# Substitutions in a nanobody designed against an enterobacterial fimbrial protein

The target was a fimbrial protein from Enterobacteriaceae, or possibly one domain of it: MFRPMPGETIEVDLGDVFAANFRVVGHKPLGARTAELAIPVRCNTGNAGLVNVNLSLTATTDPSYPQAIKTSRPGVGVVVTDSQNNIISPAGGTLPLSIPDDADSIARMNVYPVSTTGVPPETGRFEATATVRINFD

The starting binder was a 118-residue nanobody: QVQLVEYGGGSVQAGGYLRLSCVASGSTSSIFYVGWYRQAPGKERELVASIWVYGSIKYADSVKGRFTISRDNAKNTVYLQMNSLKPEDTAVYYCAAEAYVSDTGDYWGQGTQVTVSS

Structure prediction before any mutation:
């Protein structure tokens, strides 16, 4: 419990989803879960006032639907959004934050699978990886 | 997912002490925040104390100097040591957690009653 290790991987389990429900490009299939991702951010630099922070998302994009992260399963992508359901591009899209120095803040994102082709994929596991980098301006 | 269970509630006289435990099970490695909250009858739930993954600790003004939050990561347990208890500390105490990944947001325990008599 409480493992704030640099470089440690956060594992997101999106559960089981019926392949037959991957029918509309860019849409979450019926019955798929949305995982809520909460990343604690703290800047303790001794600076007064607000600190501008950008979280950037980098992953291999899906060739058919570049707003999604490519998975190991053709026809299945993963989308990351902010809390207002705006897609954060896996091609270096950002989530800007303005946080008080020396205060705890949380960056919130949603993660869910999508159809990238509109054609039901073959059944089987799908996996994807992405990097979230915290950048101070 | 994460399950939380509170222990250590009970009845004490004013000036006494109690130690509450919040024991986590399930996907506990993903927890980055644990907070103790309390709710007295007819009042809204309020934050009492919190501890963050980076070690930041916060207390409600009404308990500063009397309550201490601490953690034992090996036991998946967060403690609330409550000293110099007052009748106004009487409430149901809940622990809550946030995790890096969740389906439902926060996780909550069932609560434990603390009663402080004059």
């Amino acid at each position: 419990m409480f493992r704030p290790m640099p470089g440690e991987t956060i594992e997101v389990d999106l559960g089981d989803v019926f392949a037959a429900n991957f029918r509309v490009v860019g849409h979450k299939p019926l019955g798929a879960r949305t995982a809520e991702l909460a990343i604690p951010v703290r800047c303790n630099t001794g600076n007064a006032g607000l600190v501008n922070v950008n979280l950037s998302l980098t992953a291999t994009t899906d060739p058919s639907y570049p707003q999604a992260i490519k998975t190991s399963r053709p026809g299945v992508g993963v989308v990351v959004t902010d809390s207002q359901n705006n897609i954060i591009s896996p091609a270096g899209g950002t989530l800007p934050l303005s946080i008080p120095d020396d205060a705890d803040s949380i960056a919130r994102m949603n993660v869910y699978p999508v159809s990238t082709t509109g054609v039901p994929p073959e059944t089987g596991r799908f996996e994807a990886t992405a990097t979230v980098r915290i950048n101070f301006d | 997912q994460v399950q939380l269970v509170e222990y250590g509630g009970g009845s004490v006289q004013a000036g006494g002490y109690l130690r509450l435990s919040c024991v986590a099970s399930g996907s506990t490695s993903s927890i980055f925040y644990v907070g103790w909250y309390r709710q007295a009858p007819g009042k809204e739930r309020e934050l009492v104390a919190s501890i963050w993954v980076y070690g930041s600790i916060k207390y409600a003004d009404s308990v500063k100097g009397r309550f201490t939050i601490s953690r034992d990561n090996a036991k998946n347990t967060v403690y609330l040591q409550m000293n110099s208890l007052k009748p106004e500390d009487t409430a149901v105490y809940y622990c809550a957690a946030e995790a890096y990944v969740s389906d439902t947001g926060d996780y909550w325990g069932q609560g434990t009653q603390v009663t402080v008599s004059s």

The site lay on the target strands carrying E36, A38, P40, I106 and R108, together with nearby loop residues such as I10, V12, R33, R42 and D104. The starting nanobody met this surface with all three CDRs and also touched the target's N-terminus. Every structure and every effect on binding described here was computed, and none was measured.

Residues are numbered sequentially along each chain, without an antibody numbering scheme. All substitutions are in the nanobody, and each variant was built on and compared with the best design so far, called the template.

## 1. V53H/Y54T/D103T

In CDR2, V53 lay against target F2, R3 and P4, and Y54 against target P40 and R42. In CDR3, D103 formed a salt bridge with target R33.

The modelled interface improved, and this variant became the template. H53 kept target F2 and reached P40, T54 made no consistent contact, and T103 rested against R33 without the charge pairing. Nanobody E98 also gained a contact with target I106. The histidine may have taken over the tyrosine's role at the proline, although no single substitution could be credited.

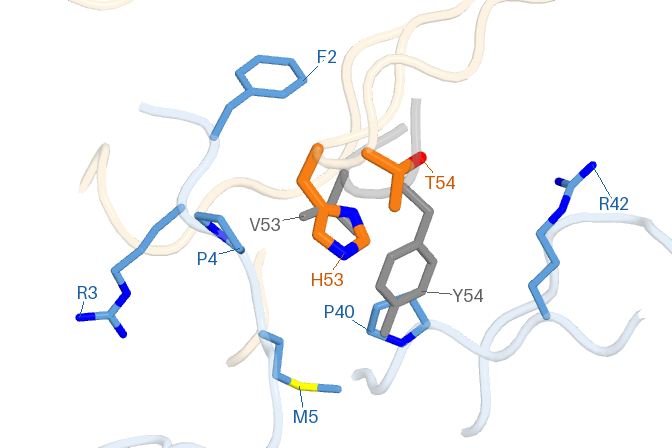
V53H and Y54T near target F2, P4, P40 and R42, with old side chains in gray, new ones in orange and target residues in blue. Only one of the repeated predictions is pictured each time, with dashes for its possible hydrogen bonds; the discussion ignores those that don't recur across predictions.

## 2. I51Y

I51, in CDR2, touched the ring of target F2.

Predicted affinity was essentially unchanged, so the template stayed. Y51 touched the same phenylalanine, while nanobody W52 lost its contact with target P40. The position seemed to accommodate a larger, aromatic residue without profiting from it.

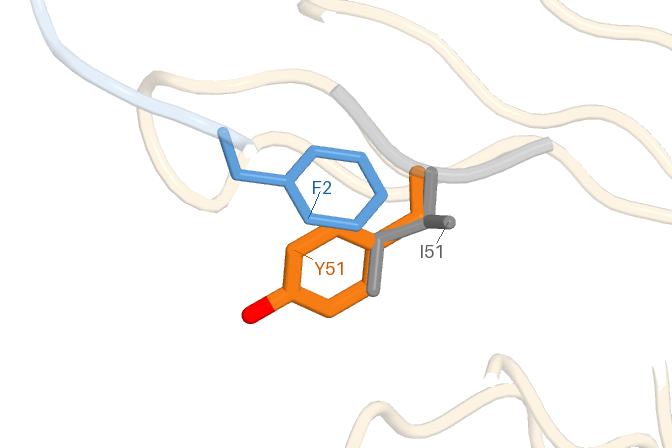
I51Y beside target F2.

## 3. S29D/F32G/G105D

In CDR1, S29 only grazed target M1 and R3, whereas F32 sat on target A38, P40 and I106. G105, in CDR3, brushed target E36.

The modelled interface deteriorated sharply, and the nanobody could no longer be placed with confidence. Stripping a ring from a hydrophobic patch was a plausible cause, but so was putting an aspartate near target E36, and the variant did not separate them.

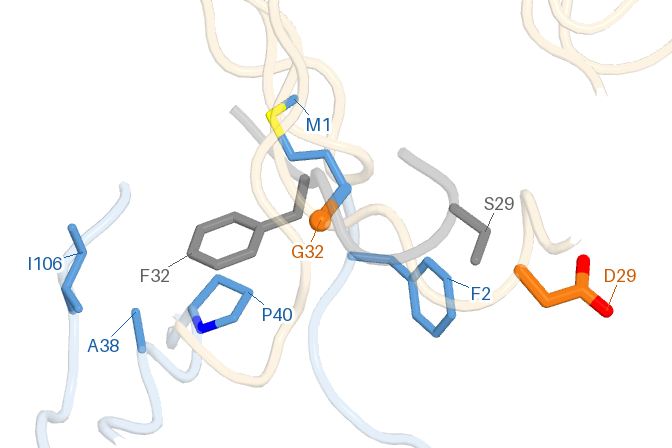
F32G and S29D with target M1, F2, A38, P40 and I106.

## 4. Y100R

Y100, in CDR3, packed against target M5, I10 and P40 and hydrogen-bonded to the backbone of target R3 and M5. Its own main chain paired with that of target A38.

Predicted affinity decreased. R100 preserved the main-chain pairing and the contacts with target M5 and I10, but lost P40 and the bonds to the R3 and M5 backbone. Nanobody E98 also left target I106. A flexible, charged chain probably filled this largely apolar space less well than a flat ring.

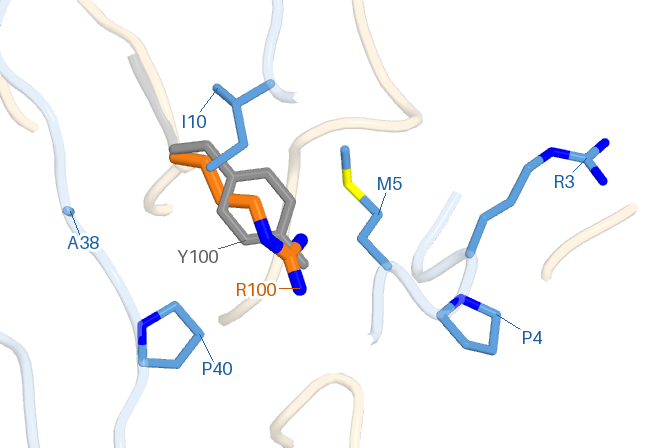
Y100R among target R3, M5, I10, A38 and P40.

## 5. S56T/Y100R

The same replacement of Y100, with its ring against target M5, I10 and P40, was combined with a change at CDR2 S56, which hydrogen-bonded to target D104.

Again the modelled interface deteriorated. T56 bonded to both target R42 and D104, nanobody T54 bonded to D104, and R100 now formed a salt bridge with target E8. However, position 100 lost target M5 and P40, nanobody W52 lost P40, and E98 lost I106. The added polar bonds apparently did not repay the missing packing.

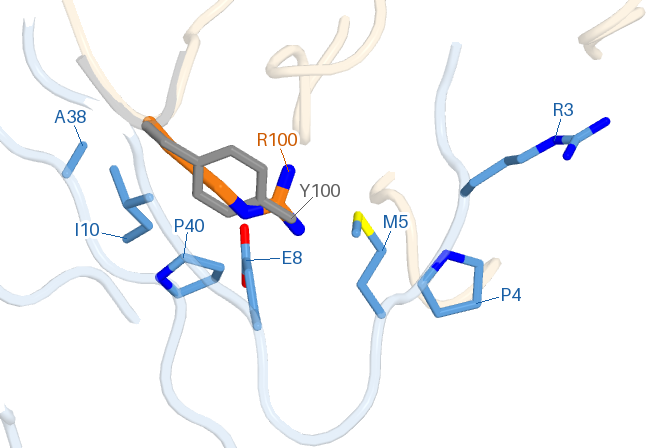
Y100R with target M5, E8, I10, A38 and P40.

## 6. W52F

The indole of W52, in CDR2, spanned target P40, D104 and I106.

The phenylalanine lowered predicted affinity. F52 still touched target D104 and I106 but no longer P40. Elsewhere, framework N73 lost its hydrogen bond to the target M1 backbone, and E98 lost target I106. The smaller ring probably covered too little surface, though the P40 contact alone was not the whole explanation, since variant 2 had lost it at no evident cost.

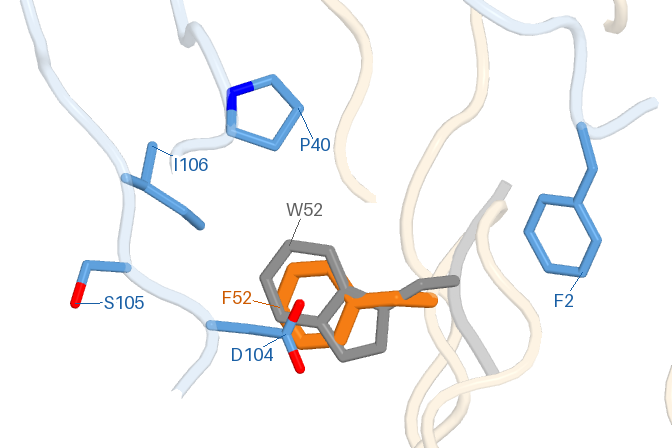
W52F beside target P40, D104 and I106.

## 7. W52A/G105V

Here W52, lying across target P40, D104 and I106, was cut back to a methyl group, and G105, at the edge of target E36, received a branched side chain.

Predicted affinity fell steeply, with no reliable binding mode remaining. Since even phenylalanine had been a poorer fit at 52, alanine was a likely contributor. Valine may also have strained CDR3, because glycine allows backbone angles that other residues resist.

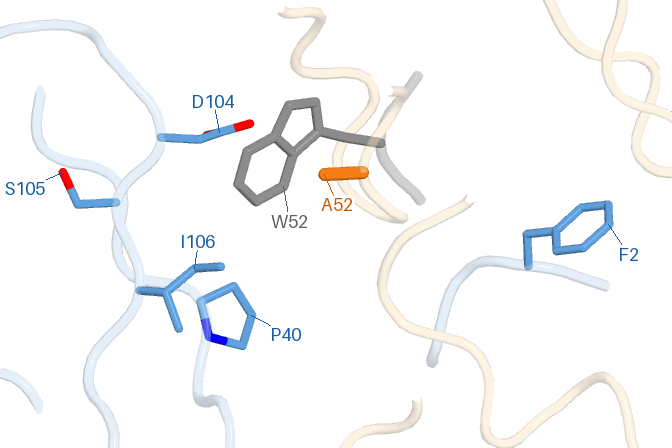
W52A with target P40, D104, S105 and I106.

## 8. F32W/S102D/G105A

F32 covered target A38, P40 and I106. In CDR3, S102 made a main-chain hydrogen bond with target E36, which G105 touched only lightly.

A large deterioration of the modelled interface followed, and the complex had no well-defined arrangement. The indole may have been too bulky, the aspartate may have been repelled by target E36, or the loop may have needed its glycine. This variant could not distinguish among them.

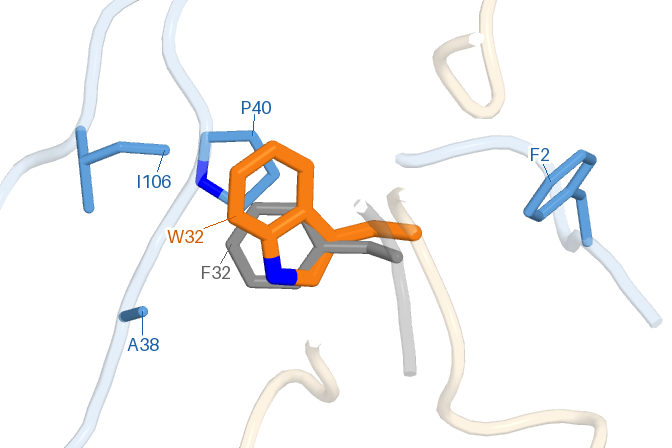
F32W with target F2, A38, P40 and I106.

## 9. Y33F/Y100F/G105E

Y33, in CDR1, made only glancing contact with target F2, as G105 did with target E36. Y100 packed on target M5, I10 and P40 and bonded to the R3 and M5 backbone.

Predicted affinity dropped greatly, and no trustworthy placement emerged. Both tyrosines had lost their hydroxyls, and a new carboxylate had been introduced near target E36. Every variant that replaced G105 had fared this way, which cast suspicion on that change, but it had never been made alone.

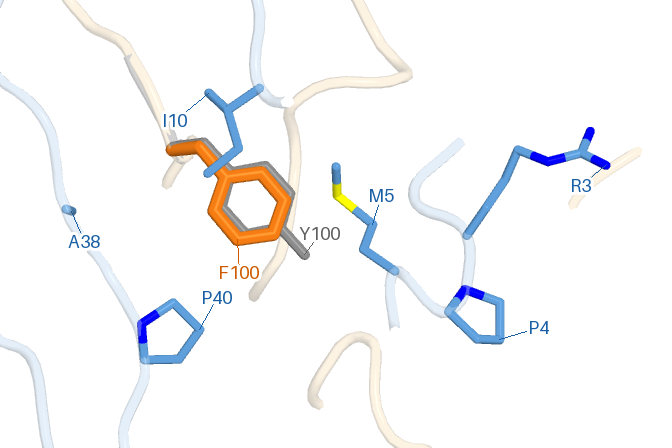
Y100F among target R3, M5, I10, A38 and P40.

## 10. W52K

Lysine replaced the tryptophan that rested on target P40, D104 and I106.

This single substitution made the modelled interface much worse and left the nanobody's position uncertain. Although lysine could in principle pair with target D104, it offers no broad face to the proline and isoleucine, and target R42 is nearby. Together with W52F, this suggested that the position depended on a large aromatic surface.

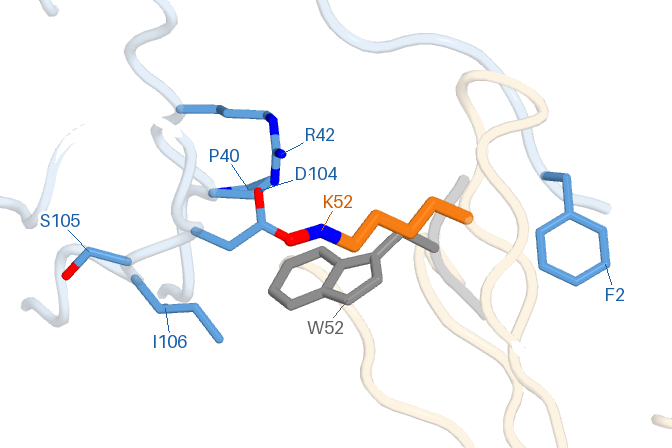
W52K near target P40, R42, D104 and I106.

## 11. F32I/H53Y/V101T

F32 contacted target A38, P40 and I106, H53 contacted target F2 and P40, and CDR3 V101 lay against target V12 and L37.

The result was a large decrease in predicted affinity. I32 kept target A38 and P40 but missed I106, Y53 added P4, and T101 retained the valine's neighbours. Nanobody N73 and E98 gained contacts with target M1 and A38, respectively. Meanwhile W52 lost target P40, and I31 and Y100 lost hydrogen bonds to the backbone of target F2 and R3. Poorer coverage at 32 and a hydroxyl among apolar residues at 101 could both have contributed.

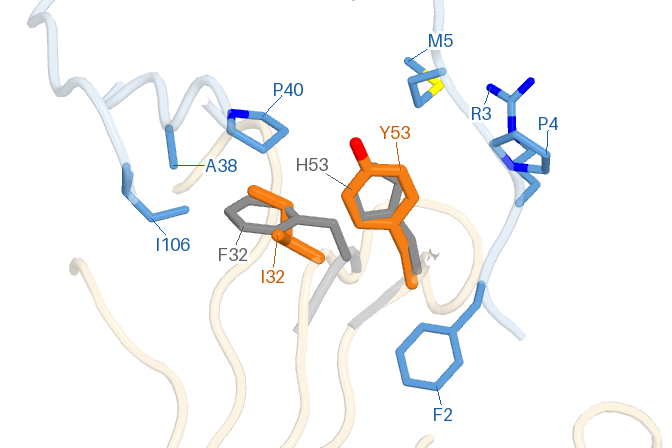
H53Y and F32I with target F2, P4, A38, P40 and I106.

## 12. E98T

E98, in CDR3, formed a salt bridge with target R108 and also touched target I106.

Predicted affinity increased, and the variant became the new template. T98 gave up the salt bridge but stayed on target I106, and nanobody W52 gained a contact with target S105. A short, uncharged, branched residue probably suited the isoleucine better than a carboxylate did. Surface salt bridges often yield little once the cost of shedding water is paid.

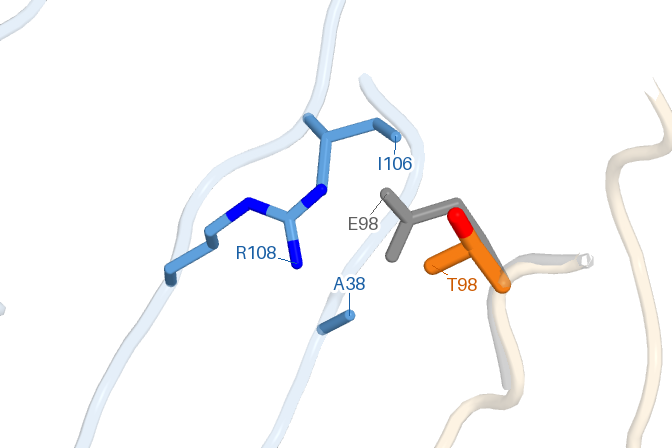
E98T beside target A38, I106 and R108.

## 13. F32R/Y33W/I51D

F32 occupied the patch formed by target A38, P40 and I106. Y33 skimmed target F2, and I51 packed against it.

The modelled interface deteriorated severely, to the point that no binding mode could be trusted. Two hydrophobic residues had become charged, and I51 sat at a position that usually helps pack the nanobody's own core. Either change could have been costly, and the effect of W33 could not be judged.

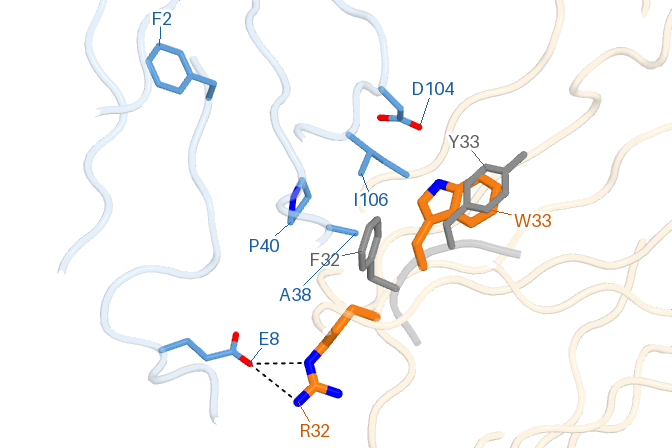
F32R and Y33W with target F2, A38, P40 and I106.

## 14. I31G

I31, in CDR1, leaned on target M1 and made a main-chain hydrogen bond with target F2.

With glycine there, predicted affinity declined. G31 had no persistent contact, and nanobody V34, I51 and R71 all lost target F2. The isoleucine may have helped hold the target's N-terminus in place, or glycine may have loosened CDR1 more generally.

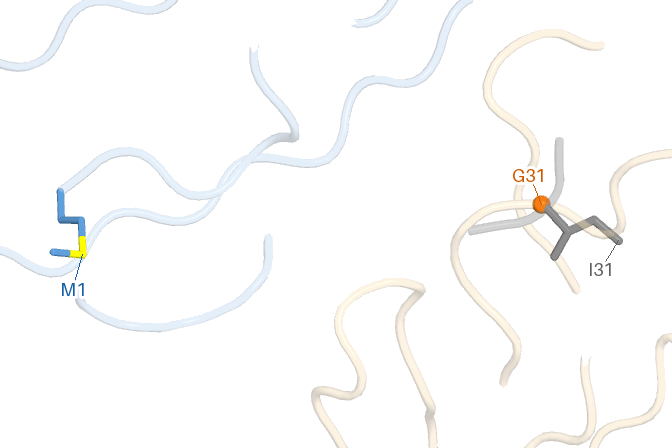
I31G next to target M1.

## 15. S29R/V101I/S102G

S29 was in marginal contact with target M1 and R3, V101 touched target V12, and S102 paired through its main chain with target E36.

The modelled interface worsened considerably. Yet I101 reached target I10 and L37 as well as V12, G102 kept the main-chain bond, and R29 remained peripheral. The only loss was between nanobody N73 and target F2, so the contacts did not explain a change this large.

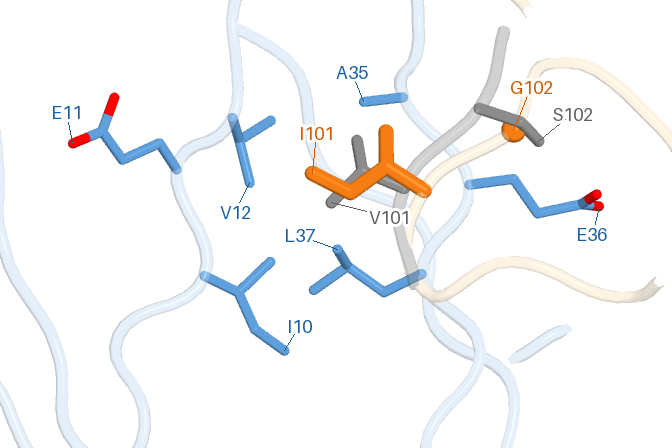
V101I and S102G with target I10, V12, E36 and L37.

## 16. Y33V/T98V

Y33 made slight contact with target F2, and T98 rested on target I106.

The pair raised predicted affinity and was carried forward. V98 stayed on target I106, which V33 now grazed as well. Nanobody I31 lost its main-chain bond to target F2, and I51 and N73 also left that residue, so these contacts appeared dispensable in this setting. Exchanging threonine's hydroxyl for a methyl plausibly continued the trend toward apolar packing on I106, but the gain could have come from either valine.

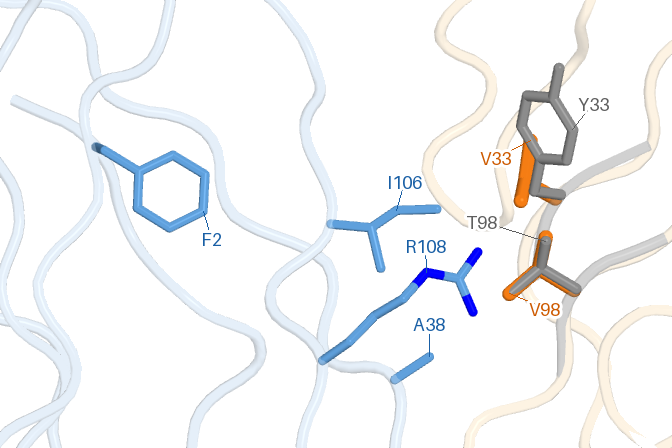
T98V and Y33V with target F2, A38, I106 and R108.

## 17. F32W

F32, still seated on target A38, P40 and I106, was this time replaced by tryptophan alone.

Predicted affinity decreased sharply. W32 kept those neighbours, added target I39 and hydrogen-bonded to the A38 backbone, and nanobody I31 regained its bond with target F2. However, W52 lost target P40, and S56 lost a hydrogen bond that it made to target R42 in this template. The larger ring probably made its extra contacts at the expense of CDR2's fit.

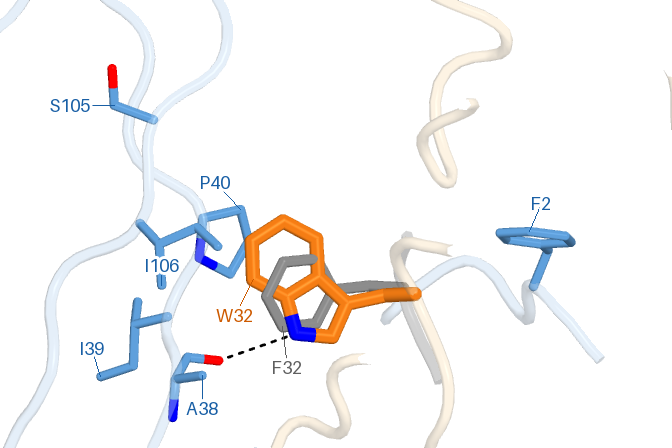
F32W among target A38, I39, P40 and I106.

## The final design

The best design was variant 16, which differed from the start by Y33V/V53H/Y54T/E98V/D103T. Its modelled interface was far better than the starting one and was predicted with confidence.

Its sequence was: QVQLVEYGGGSVQAGGYLRLSCVASGSTSSIFVVGWYRQAPGKERELVASIWHTGSIKYADSVKGRFTISRDNAKNTVYLQMNSLKPEDTAVYYCAAVAYVSTTGDYWGQGTQVTVSS

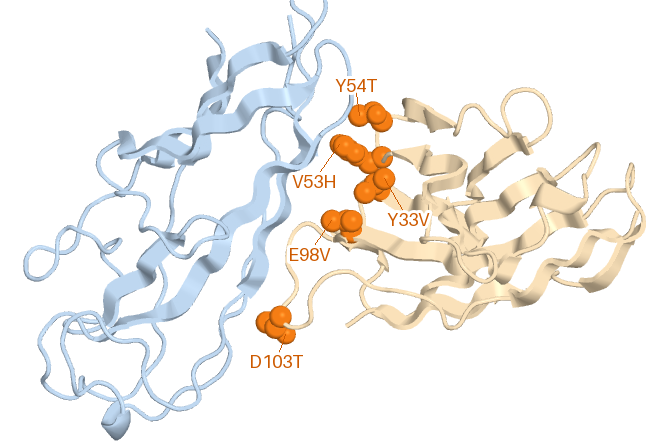
The whole final complex, with the target in pale blue, the nanobody in pale orange and the side chains that differ from the start as orange spheres.

## What the target wants from a binder

The predictions favored close hydrophobic coverage of target A38, P40 and I106. On the nanobody, that meant phenylalanine at 32, where tryptophan seemed too large, and tryptophan at 52, where phenylalanine and lysine both did worse. Position 98 did best with a small, uncharged, branched residue against target I106. Tyrosine was preferred to arginine at 100, against target I10 and P40. H53 also lay on P40, and V101 on target V12, although neither was tested alone.

Polar contacts framed this core. The main chains of nanobody Y100 and S102 paired with target A38 and E36, and S56 hydrogen-bonded to target R42 and D104. In the final model, nanobody D106 made the salt bridge to target R108, while T103 lay against target R33.

The predictions argued against putting charges on the hydrophobic patch, trading aromatic packing for a salt bridge, and reducing nanobody I31 to glycine. They also suggested leaving nanobody G105 alone, though that evidence came only from combined substitutions. Above all, they favored side chains that fitted alongside their neighbours over those that simply touched more of the target.